Q: The target is a Sushi domain-containing protein from Boreoeutheria, possibly just one domain of it: MFNKSNNILFLDPKEKCGPPPAIDNGDMTTFPTSEYAPGSSVEYQCQSLYVLEGNKVITCRYGQWSEPPKCLDVCIVSEETMKKHNIQLGWSSKKKRYFQTRETVQFQCNSGYRRQTSQQTFRATCWDGKLTYPVCK

The starting minibinder is: MLLIALLLDEEGQRIVEIRLEGEQAVIELVEEIEDEEEAEEAFRRIAREFTERMIAAGLPPEQREYFLRRLEKVFRPFRR

In silico complex, binder last:
């Protein structure tokens, strides 16, 4: 595949890759080097509580690395938001401070309050550090 | 051949599992340590063990430092 004569790009199957890309909240399982031969693979691992999305292994081809994975954020329940919404953690979620991506967080209304948002919102799912809080009045 | 370094709690249950195979290390926190002081002590103990095993395996200082930083990150939510 070639561009115009002054800016011709060659896809060389023997072209090495540079260092693999860094990712947030994760690292390679091997010590990175400056160059990698075509066909080389490297593996990533997320830090504790972060959930890997994508392929943990990437491969060098034509001087390029395949797409690295993401390490999806943990959710930390906001005490401030729970107070504003008149909610608290339900029994099954009580005492937990951190929730991983895809974990369900159960809420219930504080005493004397009624659900304002639908019943389904009281079982919230953590995704990439984001949580949608139900409301009670 | 897999090299395993384990940190056990007082009851003999696994806390951290490290598998070192050649120049690849997989580091897993098996059980959360919520107490910050306890997590710091656990990190120091497993880091000492891991360092000894990396030296015995012939890993150079830069690789050992890299793997130790990864180990510290495994404890991050419980270290702060």
């Amino acid at each position: 595949m070639f561009n115009k004569s002054n800016n011709i790009l060659f896809l060389d199957p023997k072209e090495k890759c540079g260092p693999p890309p860094a990712i947030d909240n994760g690292d390679m399982t091997t010590f990175p080097t400056s160059e990698y031969a075509p066909g080389s693979s490297v593996e990533y691992q997320c830090q504790s509580l972060y959930v890997l999305e994508g392929n943990k292994v990437i491969t060098c081809r034509y001087g390029q690395w395949s797409e690295p994975p993401k390490c999806l954020d943990v959710c930390i329940v906001s005490e401030e938001t729970m107070k504003k919404h008149n909610i608290q953690l339900g029994w099954s979620s009580k005492k937990k401070r951190y929730f991983q991506t895809r974990e369900t967080v159960q809420f219930q209304c504080n005493s004397g309050y009624r659900r304002q948002t639908s019943q389904q919102t009281f079982r919230a799912t953590c995704w990439d550090g984001k949580l949608t809080y139900p409301v009670c009045k | 051949m897999l090299l395993i370094a384990l940190l056990l709690d007082e009851e003999g249950q696994r806390i951290v599992e490290i598998r070192l195979e050649g120049e690849q290390a997989v580091i897993e926190l098996v059980e959360e340590i919520e107490d910050e002081e306890e997590a710091e002590e656990a990190f120091r103990r497993i880091a000492r063990e891991f360092t000894e095993r990396m030296i015995a395996a012939g890993l150079p200082p830069e690789q050992r430092e890299y793997f130790l930083r990864r180990l510290e990150k495994v404890f991050r939510p419980f270290r702060r």

All structures and shifts in binding here come from computation, not from measurement.

What does p.Val26Ser/p.Lys73His/p.Pro77Met do to the starting design?

A: Predicted binding is sharply reduced, and no reliable complex emerges. In the binder's second helix, Lys73 originally forms a salt bridge with target Asp27 and rests against target Gln47. Histidine is shorter and mostly uncharged, so it may lose that pairing. Binder Val26 and Pro77 only graze the target, but their replacements could contribute too.

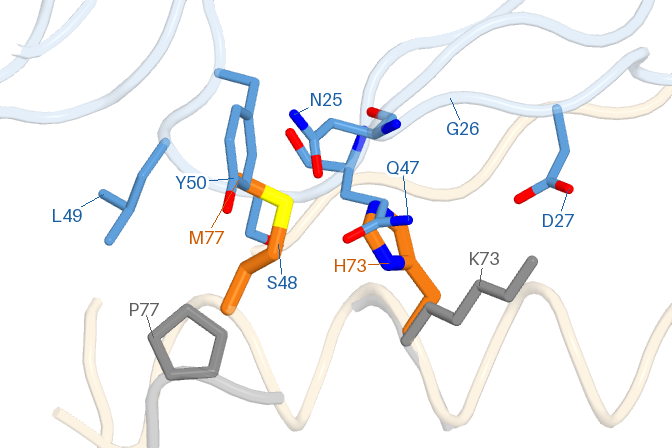
Changes p.Lys73His/p.Pro77Met, overlaid on the earlier pose near target Asp27, Gln47, Ser48 and Leu49, with old side chains gray, new ones orange and target residues blue. In every panel, a dashed line is a polar contact in that particular model; only those that persist from model to model count as bonds in the text.

Q: What about p.Tyr66His, in that same helix?

A: Predicted affinity falls steeply, with no trustworthy pose. Binder Tyr66 lays its ring against the target loop of Thr30, Phe31 and Pro32 while hydrogen bonding to the backbone of target Met28. The smaller, more polar histidine probably cannot both cover the loop and reach that backbone.

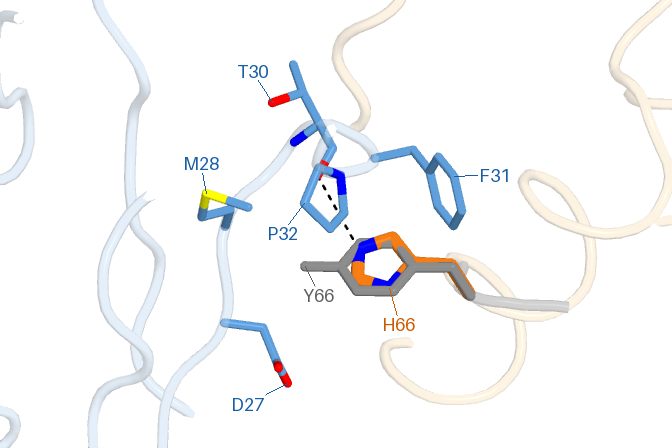
Change p.Tyr66His beside target Met28, Thr30, Phe31 and Pro32.

Q: How does p.Ile27Ser/p.Glu62Lys/p.Phe78Trp fare?

A: Predicted binding is greatly reduced, and the binder's placement is uncertain. In the starting design, binder Ile27 bonds through its backbone to target Gln45, Glu62 leans on target Phe31, and Phe78 brushes target Leu49. Serine removes hydrophobic bulk from the third strand, lysine reverses a charge and tryptophan needs more room. Any of these could be responsible.

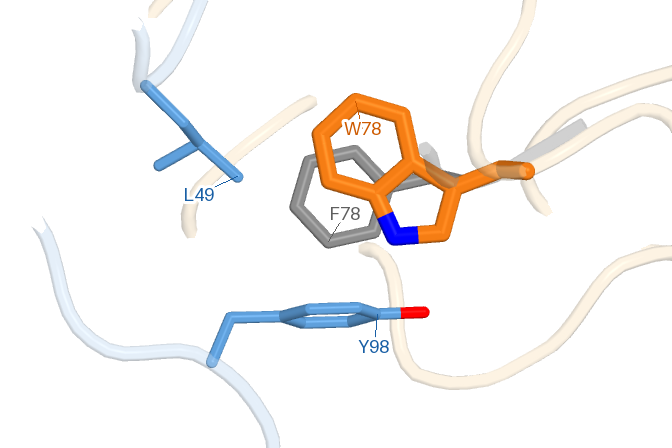
Change p.Phe78Trp, overlaid on the earlier pose near target Leu49 and Tyr98.

Q: And p.Ala5Phe/p.Tyr66Phe/p.Lys73Arg?

A: Predicted affinity falls, again without a dependable pose. Phenylalanine at binder position 66 lacks the hydroxyl for bonding to target Met28, while arginine at 73 keeps the charge but alters its geometry. Ala5, in the binder's first strand, has no lasting target contact, though a large ring there might disturb the fold.

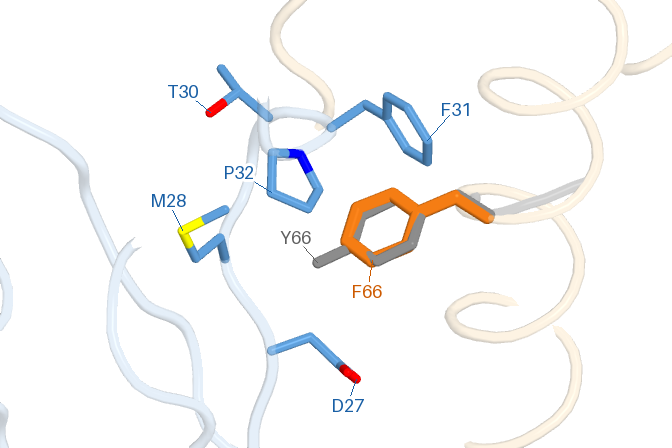
Change p.Tyr66Phe beside target Met28, Thr30, Phe31 and Pro32.

Q: What happens with p.Val74Gln, in the second helix?

A: Predicted binding is improved, and this becomes the template for the following changes. Binder Val74 hardly reaches target Ser48. Glutamine lies against target Gln47 and hydrogen bonds to the backbone of Ser48. A longer side chain with an amide tip appears to suit this polar stretch of loop.

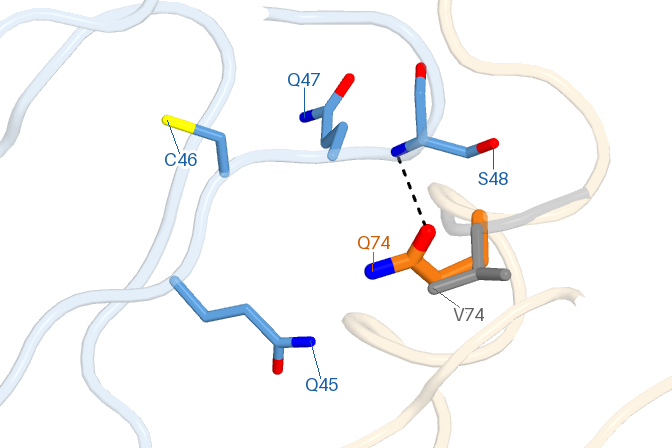
Change p.Val74Gln beside target Gln45, Cys46, Gln47 and Ser48.

Q: On that template, what does p.Tyr66Trp give?

A: A large fall in predicted affinity. Tryptophan still covers target Thr30, Phe31 and Pro32 and adds Thr29, but the bond to Met28 disappears. Binder Phe67 also leaves target Thr30, and binder Arg70 loses its bond to the Thr29 backbone, suggesting that the bulkier ring displaces its neighbors. New contacts from binder Glu32 to target Leu49 and binder Glu34 to target Tyr98 do not compensate.

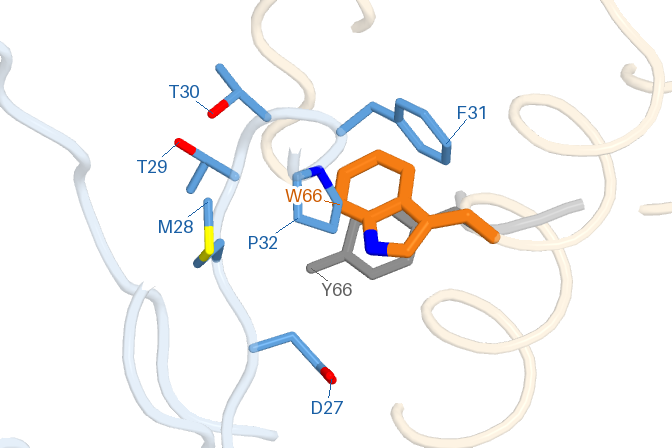
Change p.Tyr66Trp beside target Met28, Thr29, Thr30, Phe31 and Pro32.

Q: What comes of p.Gln24Arg/p.Ala25Leu/p.Tyr66Phe?

A: Predicted binding is heavily reduced. In the binder's third strand, Gln24 hydrogen bonds to target Thr29 and Glu43 and nestles against Thr29 and Thr30. Arginine trades all this for a salt bridge to Glu43. Binder Leu25 keeps the backbone pairing with Thr29. Phe66 retains its loop packing but loses the Met28 bond, and binder Phe67 shifts from target Thr30 to Phe31. The lost hydrogen bonds are plausible causes, though none is isolated.

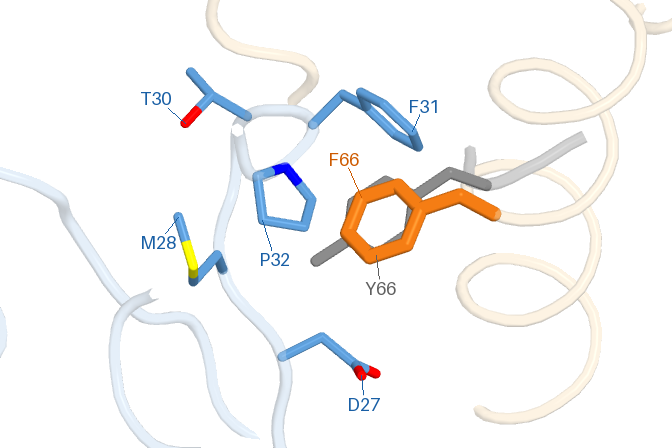
Change p.Tyr66Phe near target Met28, Thr30, Phe31 and Pro32.

Q: And p.Ala25Ser alone?

A: Predicted affinity falls. Serine keeps the backbone pairing with target Thr29 and even adds a hydrogen bond to that residue's backbone. However, binder Gln24 loses its bond to target Glu43, Tyr66 comes off target Thr30, and binder Glu32 moves from target Tyr98 to Leu49 as Glu34 meets Tyr98. The extra bond may come at the price of a poorer fit nearby.

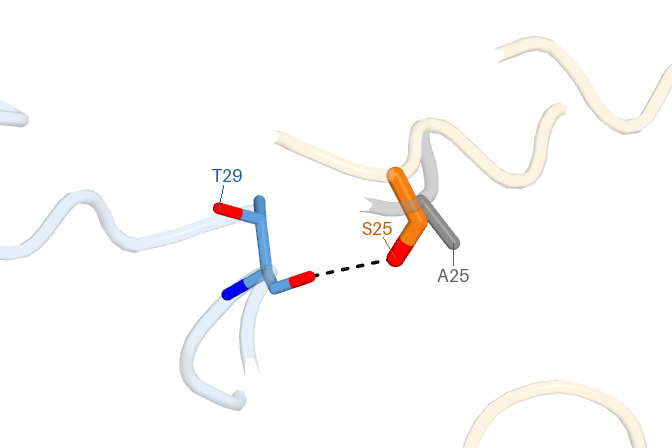
Change p.Ala25Ser beside target Thr29.

Q: How does p.Gln24Arg/p.Ala25Leu/p.Gln63Met compare with the template?

A: Predicted binding is reduced. Binder Arg24 again swaps glutamine's contacts for a salt bridge to target Glu43, and Leu25 keeps its backbone pairing. Met63 rests on target Phe31 as glutamine does. Binder Tyr66 loses touch with target Thr30, while Glu32 gains target Leu49. The decline is smaller than when the same strand changes accompany p.Tyr66Phe, which fits a role for the tyrosine hydroxyl, although Met63 also differs.

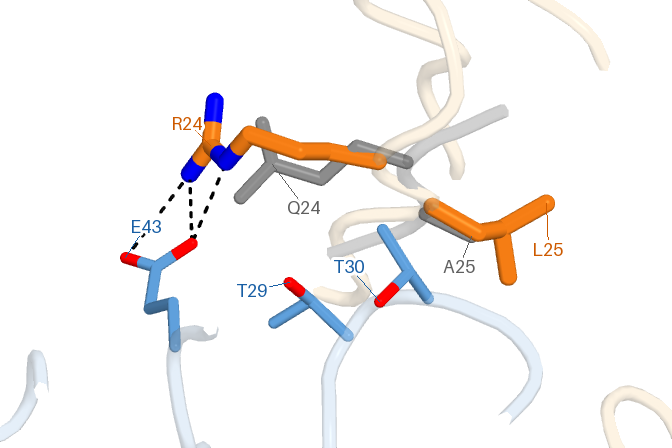
Changes p.Gln24Arg/p.Ala25Leu beside target Thr29, Thr30 and Glu43.

Q: What does the round with p.Ile27Thr/p.Glu62Leu/p.Lys73Ser show?

A: Predicted affinity falls a long way, and no convincing complex forms. Serine at binder position 73 has neither the length nor the charge for a salt bridge with target Asp27. The changes at binder 27 and 62 affect residues that meet target Gln45 and Phe31, so the blame cannot be assigned to lysine's loss alone.

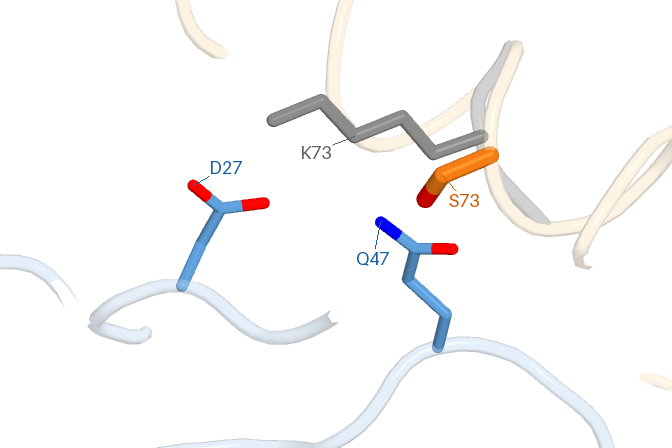
Change p.Lys73Ser near target Asp27 and Gln47.

Q: What about p.Glu23Asn/p.Val26Ile/p.Phe43Leu?

A: Predicted affinity rises, and all three changes join Gln74 in the template. Binder Val26 only skims target Thr29 and Gln45, whereas the slightly larger isoleucine settles against Thr29. It is also beta-branched, which suits a strand. Binder Asn23, in a loop, stays at the fringe of the interface, and Leu43, in the first helix, makes no stable target contact. Ile26 offers the most visible explanation, but the gain belongs to the set.

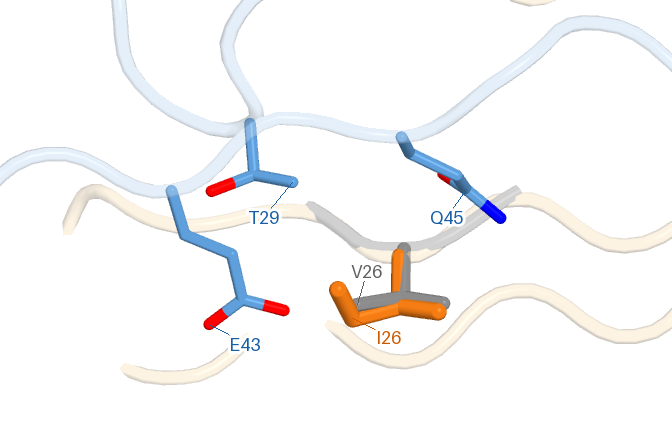
Change p.Val26Ile beside target Thr29, Glu43 and Gln45.

Q: From there, what is the effect of p.Gln24Thr/p.Tyr66Trp/p.Lys73Arg?

A: Predicted binding is much reduced. Binder Thr24 still touches target Thr29 and Thr30 but lacks glutamine's hydrogen bonds, and Trp66 loses the bond to target Met28. Arg73 preserves the salt bridge to target Asp27 but not the contact with Gln47. Binder Phe67 leaves target Thr30, Asn23 gains a backbone pairing with target Phe31, and Gln74 now bonds to target Ser48 through its own backbone instead. These main-chain bonds seem a poor exchange for the side-chain ones.

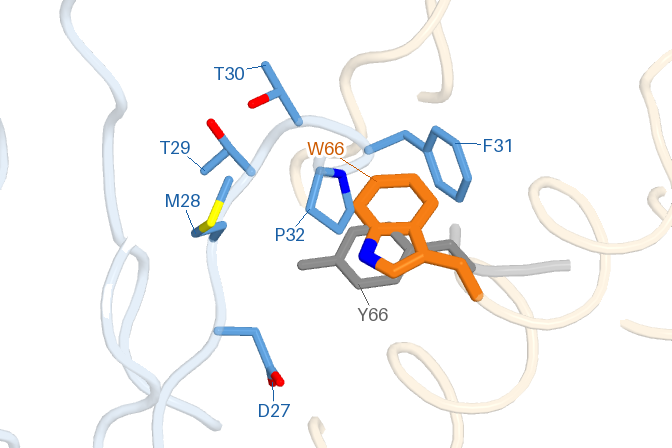
Change p.Tyr66Trp near target Met28, Thr29, Thr30, Phe31 and Pro32.

Q: And p.Tyr66Trp by itself on this template?

A: Predicted affinity falls here too. Tryptophan covers the same target loop and touches Met28, but does not hydrogen bond to its backbone. With no other contact lost, this strengthens the inference that tyrosine's well-placed hydroxyl matters more than extra ring surface.

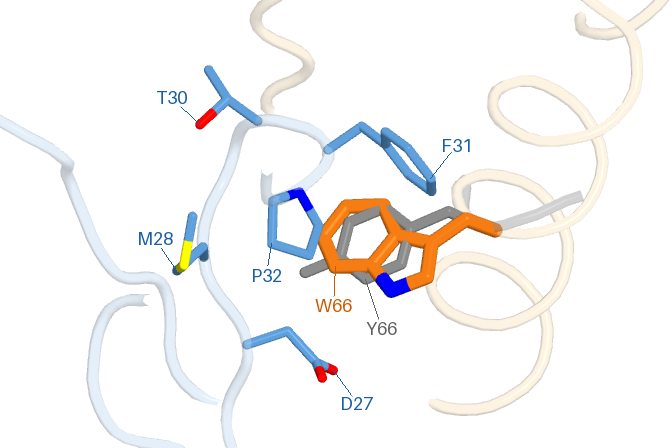
Change p.Tyr66Trp among target Asp27, Met28, Thr30, Phe31 and Pro32.

Q: Where does p.Glu32Asn/p.Gln63Met/p.Arg70Tyr lead?

A: To a large reduction in predicted binding. Binder Arg70, in the second helix, lies across target Asp27 and Thr29 and bonds to Gln45 and the Thr29 backbone. Tyrosine keeps the packing and the Gln45 bond, but gives up the backbone bond and the positive charge beside Asp27. Binder Ile26 and Tyr66 also lose contact with target Thr29 and Thr30, respectively. Met63 stays on target Phe31, and Asn32 meets target Leu49. Losing arginine is a likely cause, though it is not tested alone.

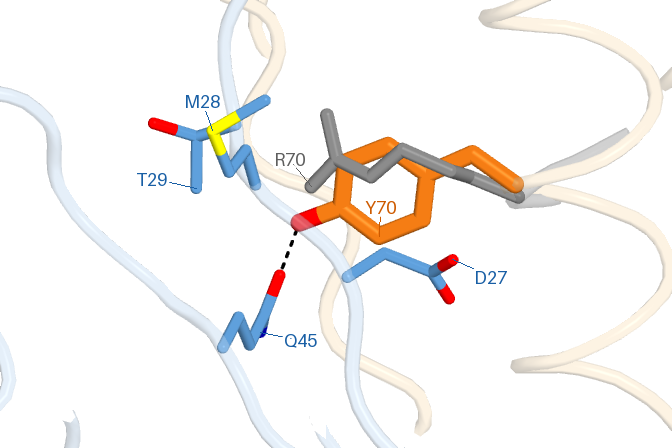
Change p.Arg70Tyr beside target Asp27, Met28, Thr29 and Gln45.

Q: What does p.Lys73Val do?

A: Predicted affinity falls drastically, leaving no credible pose. This change isolates binder Lys73. Short, uncharged valine cannot form the salt bridge to target Asp27 and is less at home in a helix. The site appears to need a long, positively charged side chain.

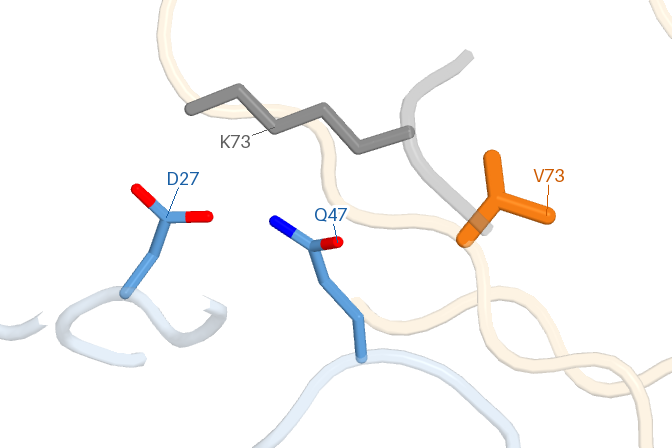
Change p.Lys73Val, overlaid on the earlier pose near target Asp27 and Gln47.

Q: How about p.Tyr66Phe/p.Gln74Leu/p.Arg80Leu?

A: Predicted binding is strongly reduced. Binder Phe66 keeps the loop packing without the bond to target Met28. Leu74 touches target Ser48 but loses glutamine's bond to its backbone and the contact with Gln47. At the binder's end, Leu80 gives up a glancing contact with target Tyr50. Replacing polar groups with hydrocarbon probably leaves the target's backbone short of partners.

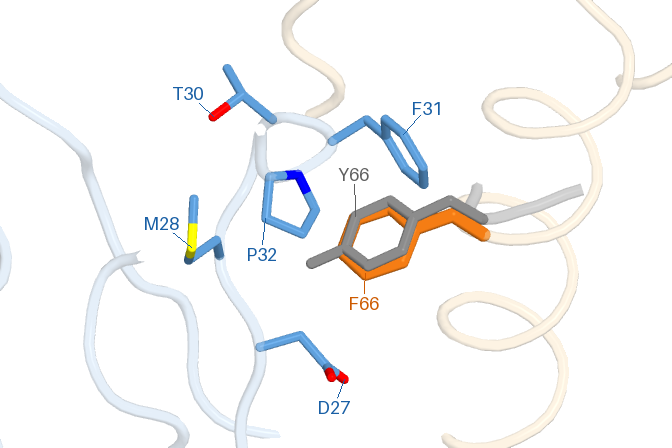
Change p.Tyr66Phe next to target Met28, Thr30, Phe31 and Pro32.

Q: And p.Leu7Tyr/p.Val30Lys/p.Glu36Pro?

A: Predicted binding is improved, and these changes are kept. The binder positions lie in the first strand, a loop and the first helix, and none holds a lasting target contact before or after. Binder Gln74 gains a hydrogen bond to the side chain of target Ser48. An indirect effect on the fold is possible, but the contacts do not show how the gain arises.

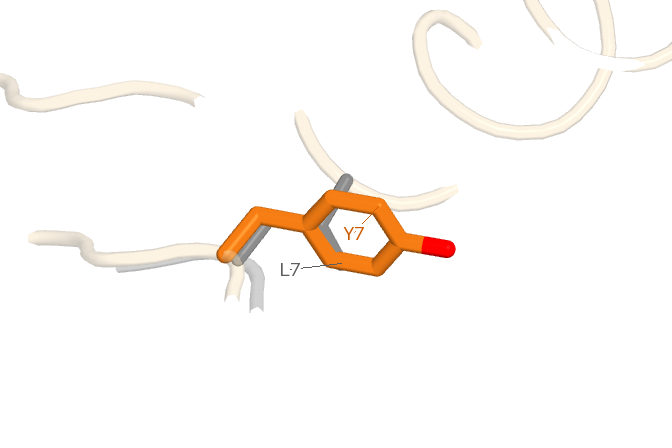
Change p.Leu7Tyr, with no target residue near enough to be drawn.

Q: Which design is best overall?

A: The one from that last round, with predicted affinity far above the start and a confidently modelled interface. It carries p.Leu7Tyr/p.Glu23Asn/p.Val26Ile/p.Val30Lys/p.Glu36Pro/p.Phe43Leu/p.Val74Gln.

Its sequence is: MLLIALYLDEEGQRIVEIRLEGNQAIIELKEEIEDPEEAEEALRRIAREFTERMIAAGLPPEQREYFLRRLEKQFRPFRR

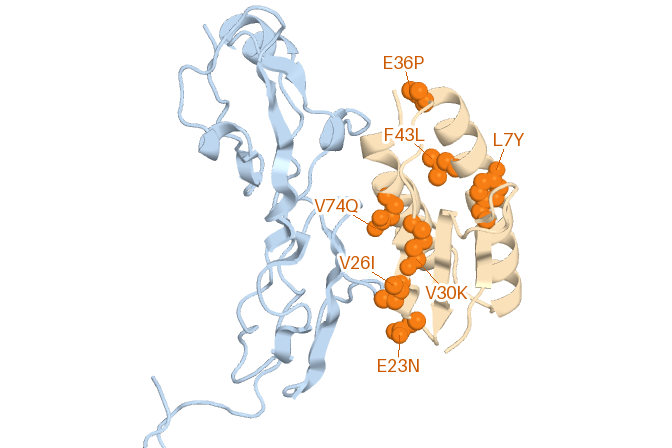
The whole final complex, with the target pale blue, the binder pale orange and side chains that differ from the start as orange spheres.

Q: So what does this target want from a binder?

A: The predictions favor a strand and a helix that combine close packing with hydrogen bonds to the target's backbone. On the binder's strand, they favor Gln24 bonding to target Thr29 and Glu43, a small Ala25 pairing with the Thr29 backbone, Ile26 packing against Thr29, and Ile27 offering its backbone to target Gln45.

On the binder's helix, the clearest preferences are Tyr66, with its ring on the target's Thr30 to Pro32 loop and its hydroxyl on Met28; Lys73, paired with target Asp27; and Gln74, bonding to target Cys46 and Ser48. Arg70 also looks important, linking target Met28, Thr29 and Gln45. Around these, binder Glu62 and Gln63 rest on target Phe31, Phe67 on Thr30, and Pro77 and Phe78 meet Leu49 and Tyr98.

The predictions argue against other rings at binder position 66, short or uncharged residues at 73, and serine at 25. Replacements of Gln24, Ile27, Glu62, Arg70 and Gln74 also fare poorly, though only in combinations. Extra bulk or a new bond is not favored when it costs the hydrogen bonds already in place.